The binder covers a largely hydrophobic surface on its target, a DUF3291 domain-containing protein from Robiginitomaculaceae. A helical stretch and the neighbouring loops present aromatic and aliphatic side chains, with a few charged groups among them.

Target sequence: MRGYDLAELNIAEAIYPMDDVRMDGFTSRIDAVNALADRADGFVWRLIDDNSELGGALSLRPFPNPNMLVNMSVWQDVQSLYDFVYKTVHTKVMDGKPAWFSHLKSHSTVMWWVPIGHVPSLEEAKEKLALLDNIGPSKDAFSFEQAFTANAKPLIWTAPEKDCA

Starting minibinder, 70 residues long: STEEEQFIMLLLKMLLMIVMMANAGDDGGVKLTPEKKKDIYEFLKEVIKDYPDNPDIVKKAKQVIEVLKQ

Predicted starting complex, target first:
């Protein structure tokens, strides 16, 4: 039985300040991307800065570097998150080459499970990121490649049985 | 480009997690229909064709294909 949702924090360092015209390709698309998320199957919640003209959480500065952007959302499962991301990418491919990541120097992701109904705070998310950075992937904070189920089971890839000699 | 390749690697890592969650049964919370599996497989083949000079991408895409078959 499902008792948990998947929380995900993305951290990216922008190449230019958010008020720089060279960021317009990134900033102009965020409302459309967020609208896709709001309508996506399995979407639960996303972080929004209501006091900002920039969309989503783009005006929040939880880190000392002013170009460090955050995006946080909660999804029912990883498939729902993937389907949203894939749909977003497919839309950008239909409109030409994706210019989105050309505005970012770096991008990292941390995930963790939350009880259904829990809305993560930025403080909670920063603690999860620090945990991942300090001790690596664990049941309490993990990455896509070294993930854990909601029951704390590590996902381990095993060589196919057809490799026997 | 480097940025494009980084994005493709992100998608491949997400797919690896999804397929591994599906293989974990109820604990993973993911079900993949035969149609979804076919769509994932076709995407992975396209990635291998489109990025033949990036060995990390090709290796990761092939890894996801192997897990998808389990």
């Amino acid at each position: 039985m499902r008792g948990y949702d998947l929380a995900e924090l993305n951290i990216a360092e922008a190449i230019y300040p958010m008020d720089d015209v060279r960021m317009d390709g990134f900033t102009s698309r965020i409302d459309a991307v967020n609208a896709l998320a709001d309508r996506a199957d399995g979407f639960v919640w996303r972080l929004i800065d209501d006091n900002s003209e920039l969309g989503g959480a783009l005006s929040l500065r939880p880190f000392p570097n002013p170009n460090m952007l955050v995006n946080m959302s909660v999804w029912q499962d990883v498939q729902s998150l993937y389907d949203f991301v894939y749909k977003t990418v497919h839309t950008k491919v239909m409109d030409g080459k994706p210019a989105w990541f050309s505005h970012l120097k770096s991008h990292s992701t941390v995930m963790w499970w939350v009880p259904i109904g829990h809305v993560p705070s930025l403080e909670e998310a920063k603690e999860k990121l620090a945990l991942l950075d300090n001790i690596g992937p664990s049941k309490d904070a993990f990455s896509f490649e070294q993930a854990f189920t909601a029951n704390a089971k590590p996902l381990i890839w095993t060589a196919p049985e057809k490799d026997c000699a | 480009s480097t940025e494009e390749e980084q994005f493709i690697m992100l998608l491949l890592k997400m797919l690896l997690m999804i397929v591994m969650m599906a293989n974990a049964g109820d604990d993973g919370g993911v079900k993949l229909t035969p149609e979804k599996k076919k769509d994932i497989y076709e995407f992975l083949k396209e990635v291998i064709k489109d990025y033949p000079d990036n060995p990390d991408i090709v290796k990761k895409a092939k890894q996801v294909i192997e897990v998808l078959k389990q």

The binder's first helix supplies most of the interface, running from target Phe101 past Tyr82 and Phe144 to Trp157. Its second and third helices add further contacts. All structures and outcomes here are computed predictions, and none has been checked by experiment.

## Round 1: positions 13 and 36

Carrying lysine 13 to arginine and lysine 36 to arginine, the binder is predicted to bind better than the starting design. In the first helix, Arg13 turns a packing contact with target Glu145 into a salt bridge and also reaches Phe144, as suits arginine's long, broad side chain. In the second, Arg36 retains the salt bridge to target Asp83. Neither change is tested alone, and both enter the running best.

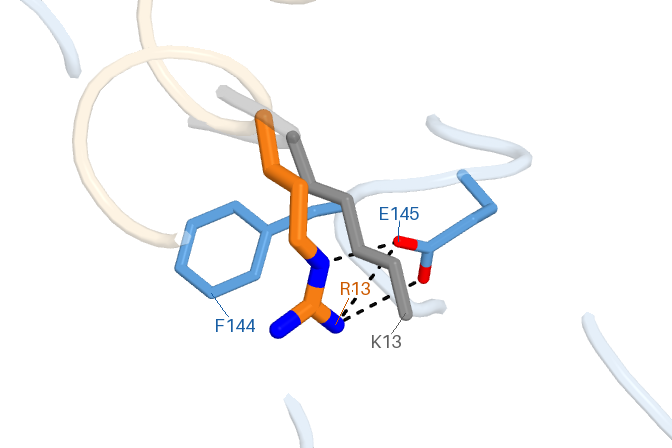
Lysine 13 to arginine, with the old side chain gray, the new one orange, and target Phe144 and Glu145 blue. Here and below, any dashes link polar atoms that lie close in one sampled model; some don't hold up in repeat predictions, and the text doesn't count them.

## Round 2: positions 3 and 63

With glutamate 3 to valine and glutamine 63 to glutamate, affinity is estimated to be far lower than that of the running best. Glu3, early in the first helix, hydrogen bonds to the target backbone at Trp100, Phe101 and Ser102, which valine's side chain cannot do. Position 63, in the third helix, still rests on target Trp157. Either change could contribute.

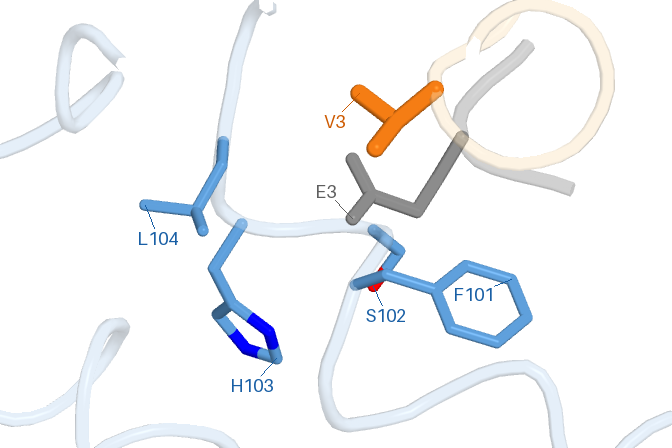
Glutamate 3 to valine near target Phe101 and Ser102, with the old binder laid onto the new pose.

## Round 3: position 10

One would expect leucine 10 to methionine to make binding much weaker than in the running best. This first-helix residue keeps target Phe144 but trades Val85 for His107, and binder Glu3 loses backbone hydrogen bonds. Branched leucine may seat the helix better than flexible methionine.

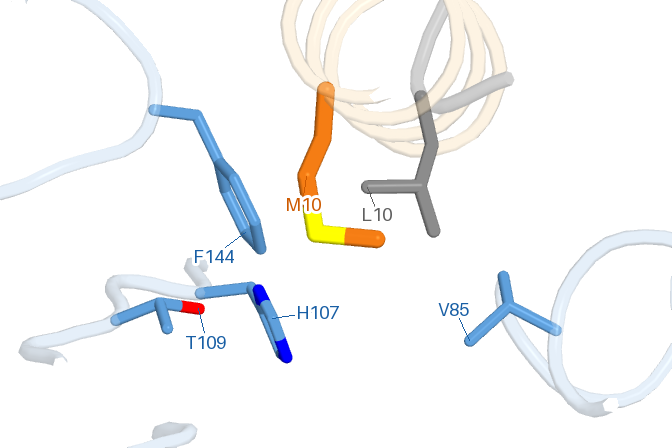
Leucine 10 to methionine among target Val85, His107 and Phe144.

## Round 4: positions 3 and 20

When it comes to glutamate 3 to valine with methionine 20 to leucine, predicted binding gets worse. Leu20, late in the first helix, preserves methionine's contacts with target Leu155, Ile156 and Trp157. Val3 touches only target Phe101, so its missing hydrogen bonds are a plausible cause, though not an isolated one.

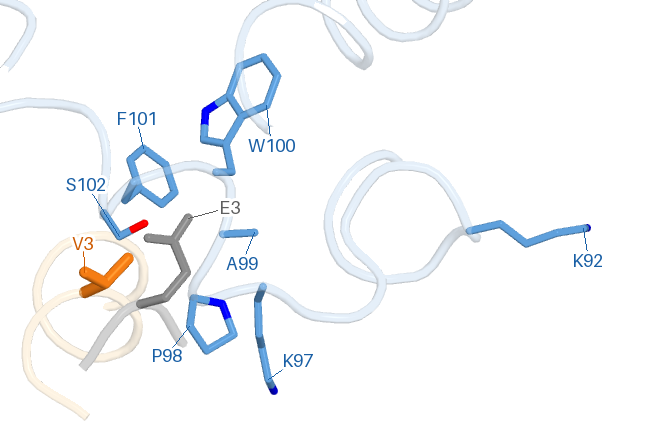
Glutamate 3 to valine beside target Ala99, Trp100, Phe101 and Ser102.

## Round 5: positions 10 and 13

Carrying leucine 10 to methionine and arginine 13 to phenylalanine, the binder is greatly impaired in modelled binding. Phe13 lies against target Phe144 and Glu145 but cannot form the salt bridge. Met10 keeps leucine's partners, while binder Glu3 again loses hydrogen bonds. Since Met10 alone is already costly, the effect of Phe13 is unclear.

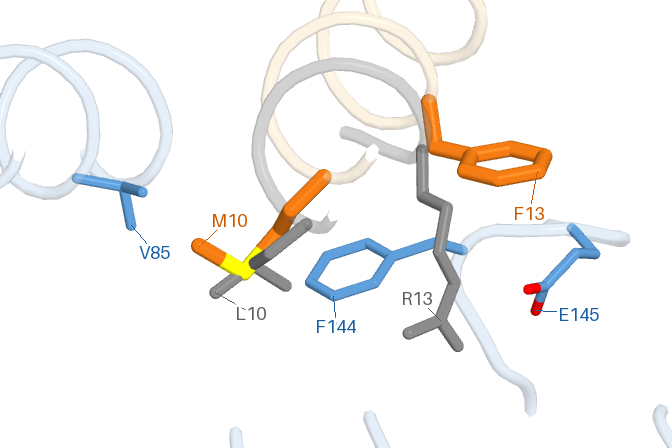
Arginine 13 to phenylalanine and leucine 10 to methionine, with target Val85, Phe144 and Glu145.

## Round 6: position 15

For leucine 15 to tyrosine, estimated affinity falls far below that of the running best. Leu15, midway along the first helix, sits against target Tyr82. The variant cannot be placed reliably on the target, so crowding by the larger ring is only an inference.

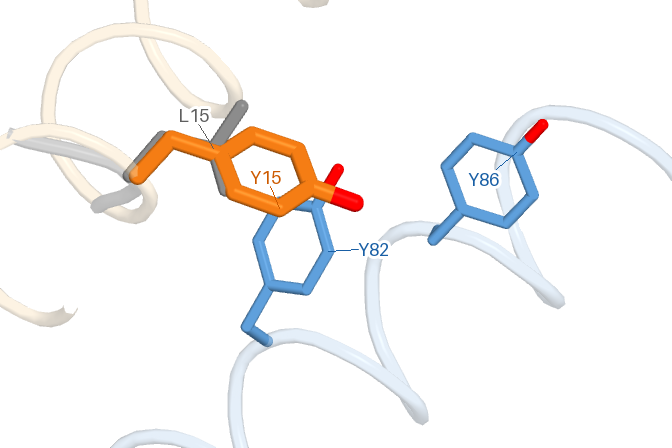
Leucine 15 to tyrosine near target Tyr82 and Tyr86, with the variant laid onto the earlier pose.

## Round 7: position 63

The glutamine 63 to glutamate variant is expected to bind more weakly than the running best. Both side chains touch target Trp157, but a negative charge may suit that aromatic neighbour less than a neutral amide does. The larger drop in round 2 suggests that Val3 adds its own penalty.

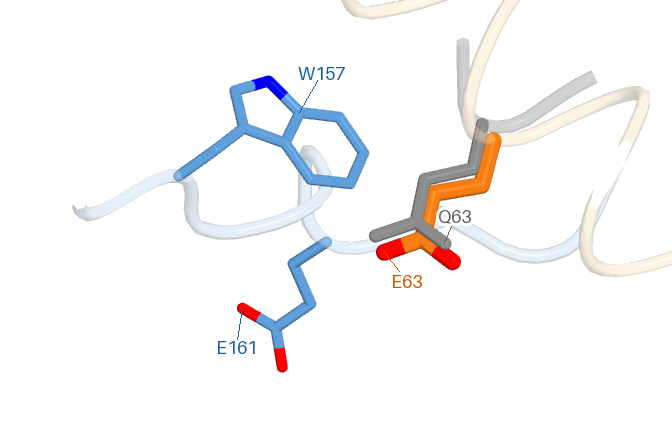
Glutamine 63 to glutamate beside target Trp157 and Glu161.

## Round 8: positions 20 and 63

With methionine 20 to leucine and glutamine 63 to glutamate, computed binding gets much worse. Glu63 stays on target Trp157, but Leu20 loses Ile156, and distant binder Glu3 gives up hydrogen bonds. The drop exceeds that for Glu63 alone, suggesting that leucine is also unfavorable in this pairing.

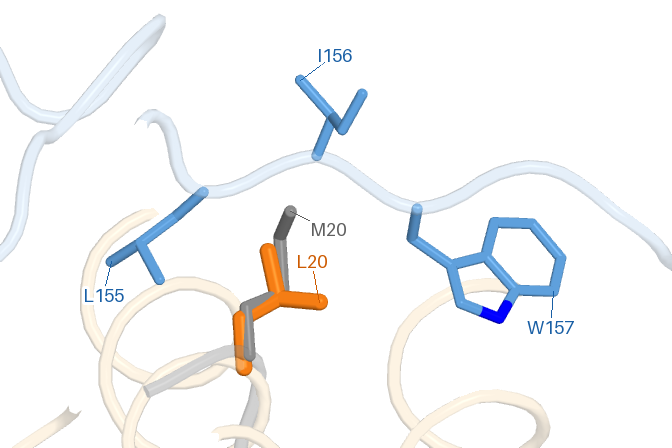
Methionine 20 to leucine near target Leu155, Ile156 and Trp157.

## Round 9: position 15

Carrying leucine 15 to methionine, the binder is predicted to be severely impaired relative to the running best. Met15 keeps target Tyr82 and adds Tyr86, yet binder Glu3 loses its hydrogen bonds to target Trp100 and Phe101. The longer side chain may gain its local contact by shifting the helix.

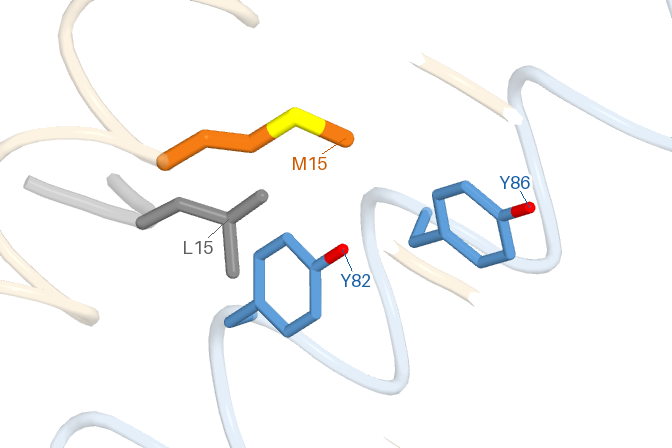
Leucine 15 to methionine beside target Tyr82 and Tyr86.

## Round 10: positions 17, 27 and 36

For methionine 17 to arginine, aspartate 27 to tyrosine and arginine 36 to phenylalanine, estimated affinity is far lower, and no dependable pose emerges. Met17, in the first helix, nestles among target Val78, Met111, Phe144 and Ala147, probably a poor home for a charge. The other changes remove salt bridges from loop residue Asp27 to target Lys153 and from Arg36 to target Asp83. The three effects cannot be separated.

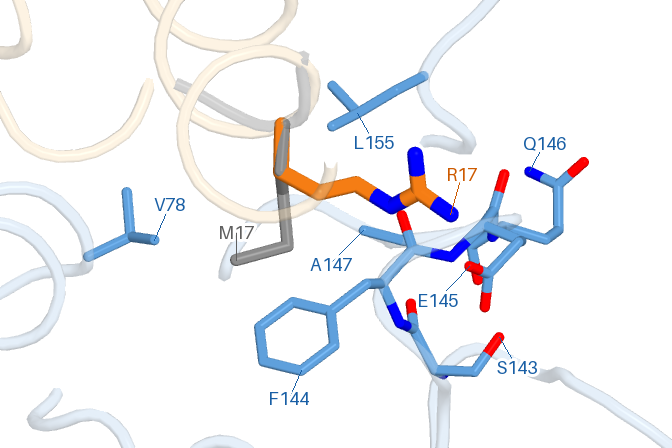
Methionine 17 to arginine near target Val78, Phe144 and Ala147, with the variant laid onto the earlier pose.

## Round 11: positions 3 and 27

One would expect glutamate 3 to glutamine with aspartate 27 to serine to weaken binding greatly. Gln3 loses the backbone hydrogen bonds and merely grazes target Ser102. Ser27 loses both a hydrogen bond to target Asn151 and the Lys153 salt bridge. One or both carboxylates probably help hold the binder in place.

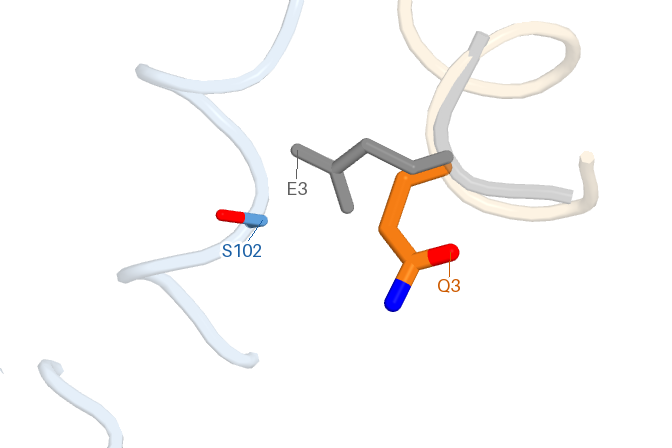
Glutamate 3 to glutamine near target Ser102, with the old binder laid onto the new pose.

## Round 12: position 15

As for leucine 15 to valine, predicted binding gets much worse. Valine still meets target Tyr82, but binder Glu3 loses hydrogen bonds. Valine branches next to the backbone, which helices tolerate poorly, and this may disturb the fit.

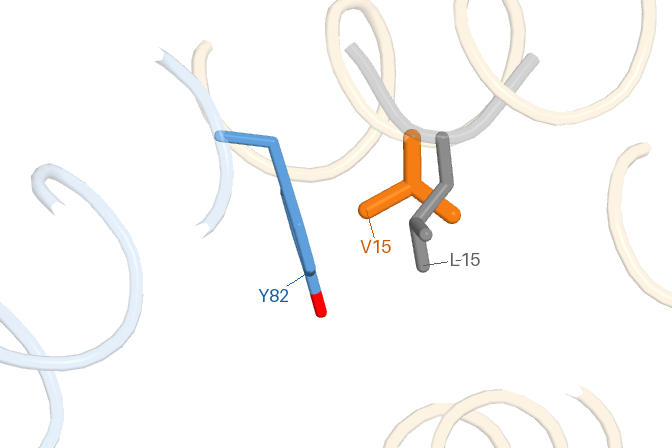
Leucine 15 to valine beside target Tyr82.

## Round 13: position 15

Carrying leucine 15 to alanine, the binder is improved in predicted binding and becomes the running best. Ala15 hardly reaches target Tyr82, while binder Leu11 gains target Val89 and some contacts with Phe101 and Ser102 disappear. The Val89 contact also occurs in losing variants, so it cannot explain the gain. Perhaps alanine succeeds by being both small and helix-favoring, unlike tyrosine, methionine or valine.

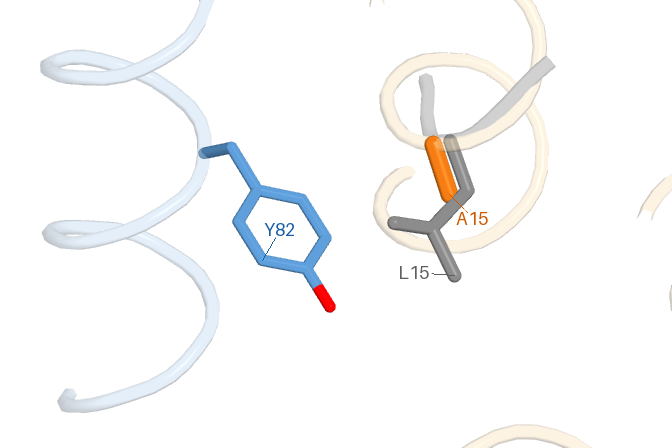
Leucine 15 to alanine beside target Tyr82.

## Round 14: positions 1 and 16

With serine 1 to lysine and leucine 16 to glutamine, affinity is estimated to be far below the new running best. The terminal residue loses a faint contact with target Gly96, and position 16 moves from target Glu145 to Trp157. Binder Glu3 also loses its hold on target Ala99 and Trp100. Polar glutamine may pack poorly here, but neither change is isolated.

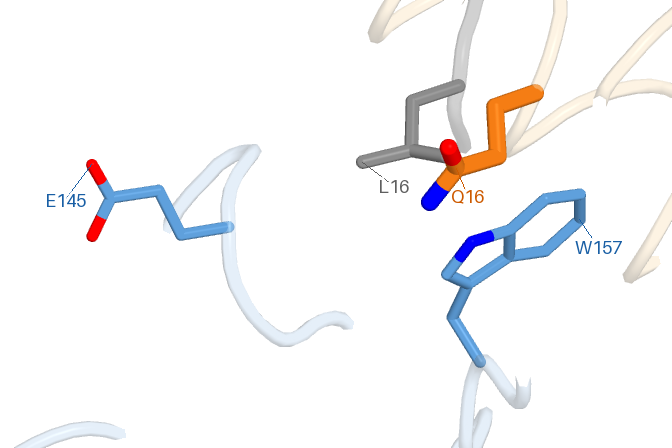
Leucine 16 to glutamine with target Glu145 and Trp157.

## Round 15: position 63

Glutamine 63 to glutamate, now alongside Ala15, is expected to give much weaker binding than the running best. Where glutamine lies against target Trp157, glutamate only brushes it and Ala159. As in round 7, the charge seems unwelcome.

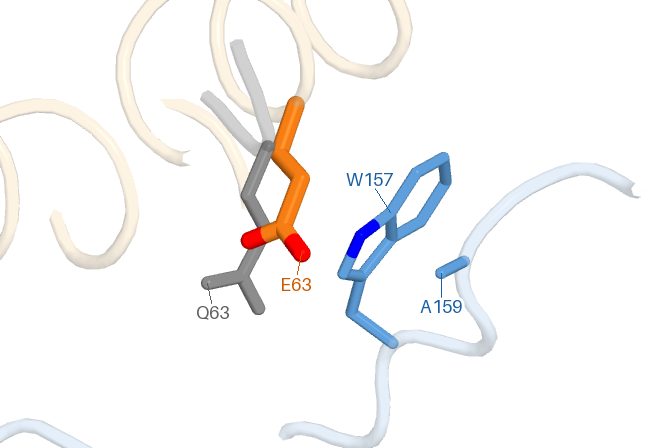
Glutamine 63 to glutamate near target Trp157 and Ala159.

## Round 16: positions 7, 27 and 60

When it comes to phenylalanine 7 to methionine, aspartate 27 to arginine and lysine 60 to arginine, modelled binding gets much worse. In the first helix, Met7 keeps target Val89 but loses Met94. Arg27 reverses the charge that paired with target Lys153, and Arg60, in the third helix, drops a salt bridge to target Glu145. Any of these losses could matter.

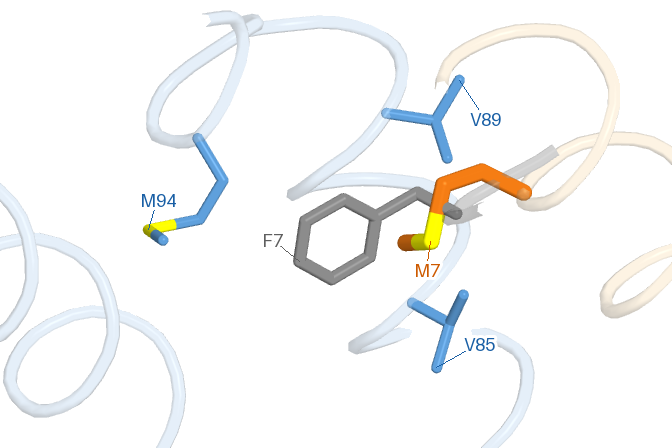
Phenylalanine 7 to methionine among target Val85, Val89 and Met94.

## Round 17: positions 20, 31 and 70

Carrying methionine 20 to alanine, lysine 31 to isoleucine and glutamine 70 to tryptophan, the binder is predicted to improve on the running best, and all three changes are kept. Where Gln70 only skims target Trp157, the broad terminal tryptophan lies along Ile156 through Ala159. Ala20 gives up target Ile156, while binder Leu16 and Met17 gain Trp157. Ile31, in a loop, has no steady target partner. The smaller alanine may let its neighbours close around Trp157, but the credit belongs to the set.

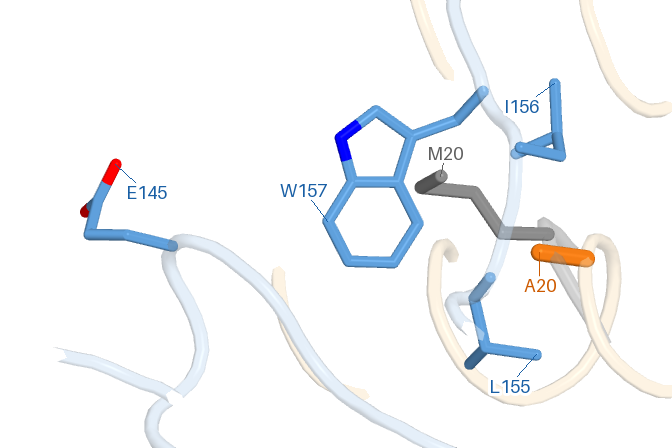
Methionine 20 to alanine near target Leu155, Ile156 and Trp157.

## The final design

The best design combines Arg13, Ala15, Ala20, Ile31, Arg36 and Trp70. Its interface is confidently modelled, and its predicted binding is far better than that of the starting design.

Final sequence: STEEEQFIMLLLRMALMIVAMANAGDDGGVILTPERKKDIYEFLKEVIKDYPDNPDIVKKAKQVIEVLKW

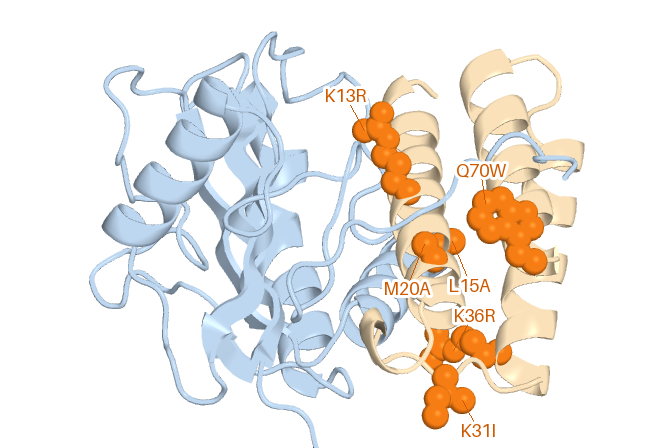
The final complex, with the target pale blue, the binder pale orange and the changed side chains as orange spheres.

The predictions favor a hydrophobic stripe along the binder's first helix. Phe7, Leu10, Leu11 and Met14 cover target Tyr82, Val85, Val89 and Phe144, while Met17, Ile18 and Met21 gather around target Val78. Several of these are never varied, so their importance is inferred from contacts. Position 15 prefers alanine to leucine, and tyrosine, methionine and valine all fare much worse there.

Around this stripe, the favored designs place Glu3 against the target backbone at Trp100, Asp27 by target Lys153, Arg36 by target Asp83 and Arg13 on target Phe144. The target's Trp157 loop is best served by neutral Gln63 and, as part of a combination, small Ala20 and aromatic Trp70. The predictions argue against methionine at position 10, glutamate at 63, and combinations that remove the carboxylates at 3 and 27 or put a charge at 17.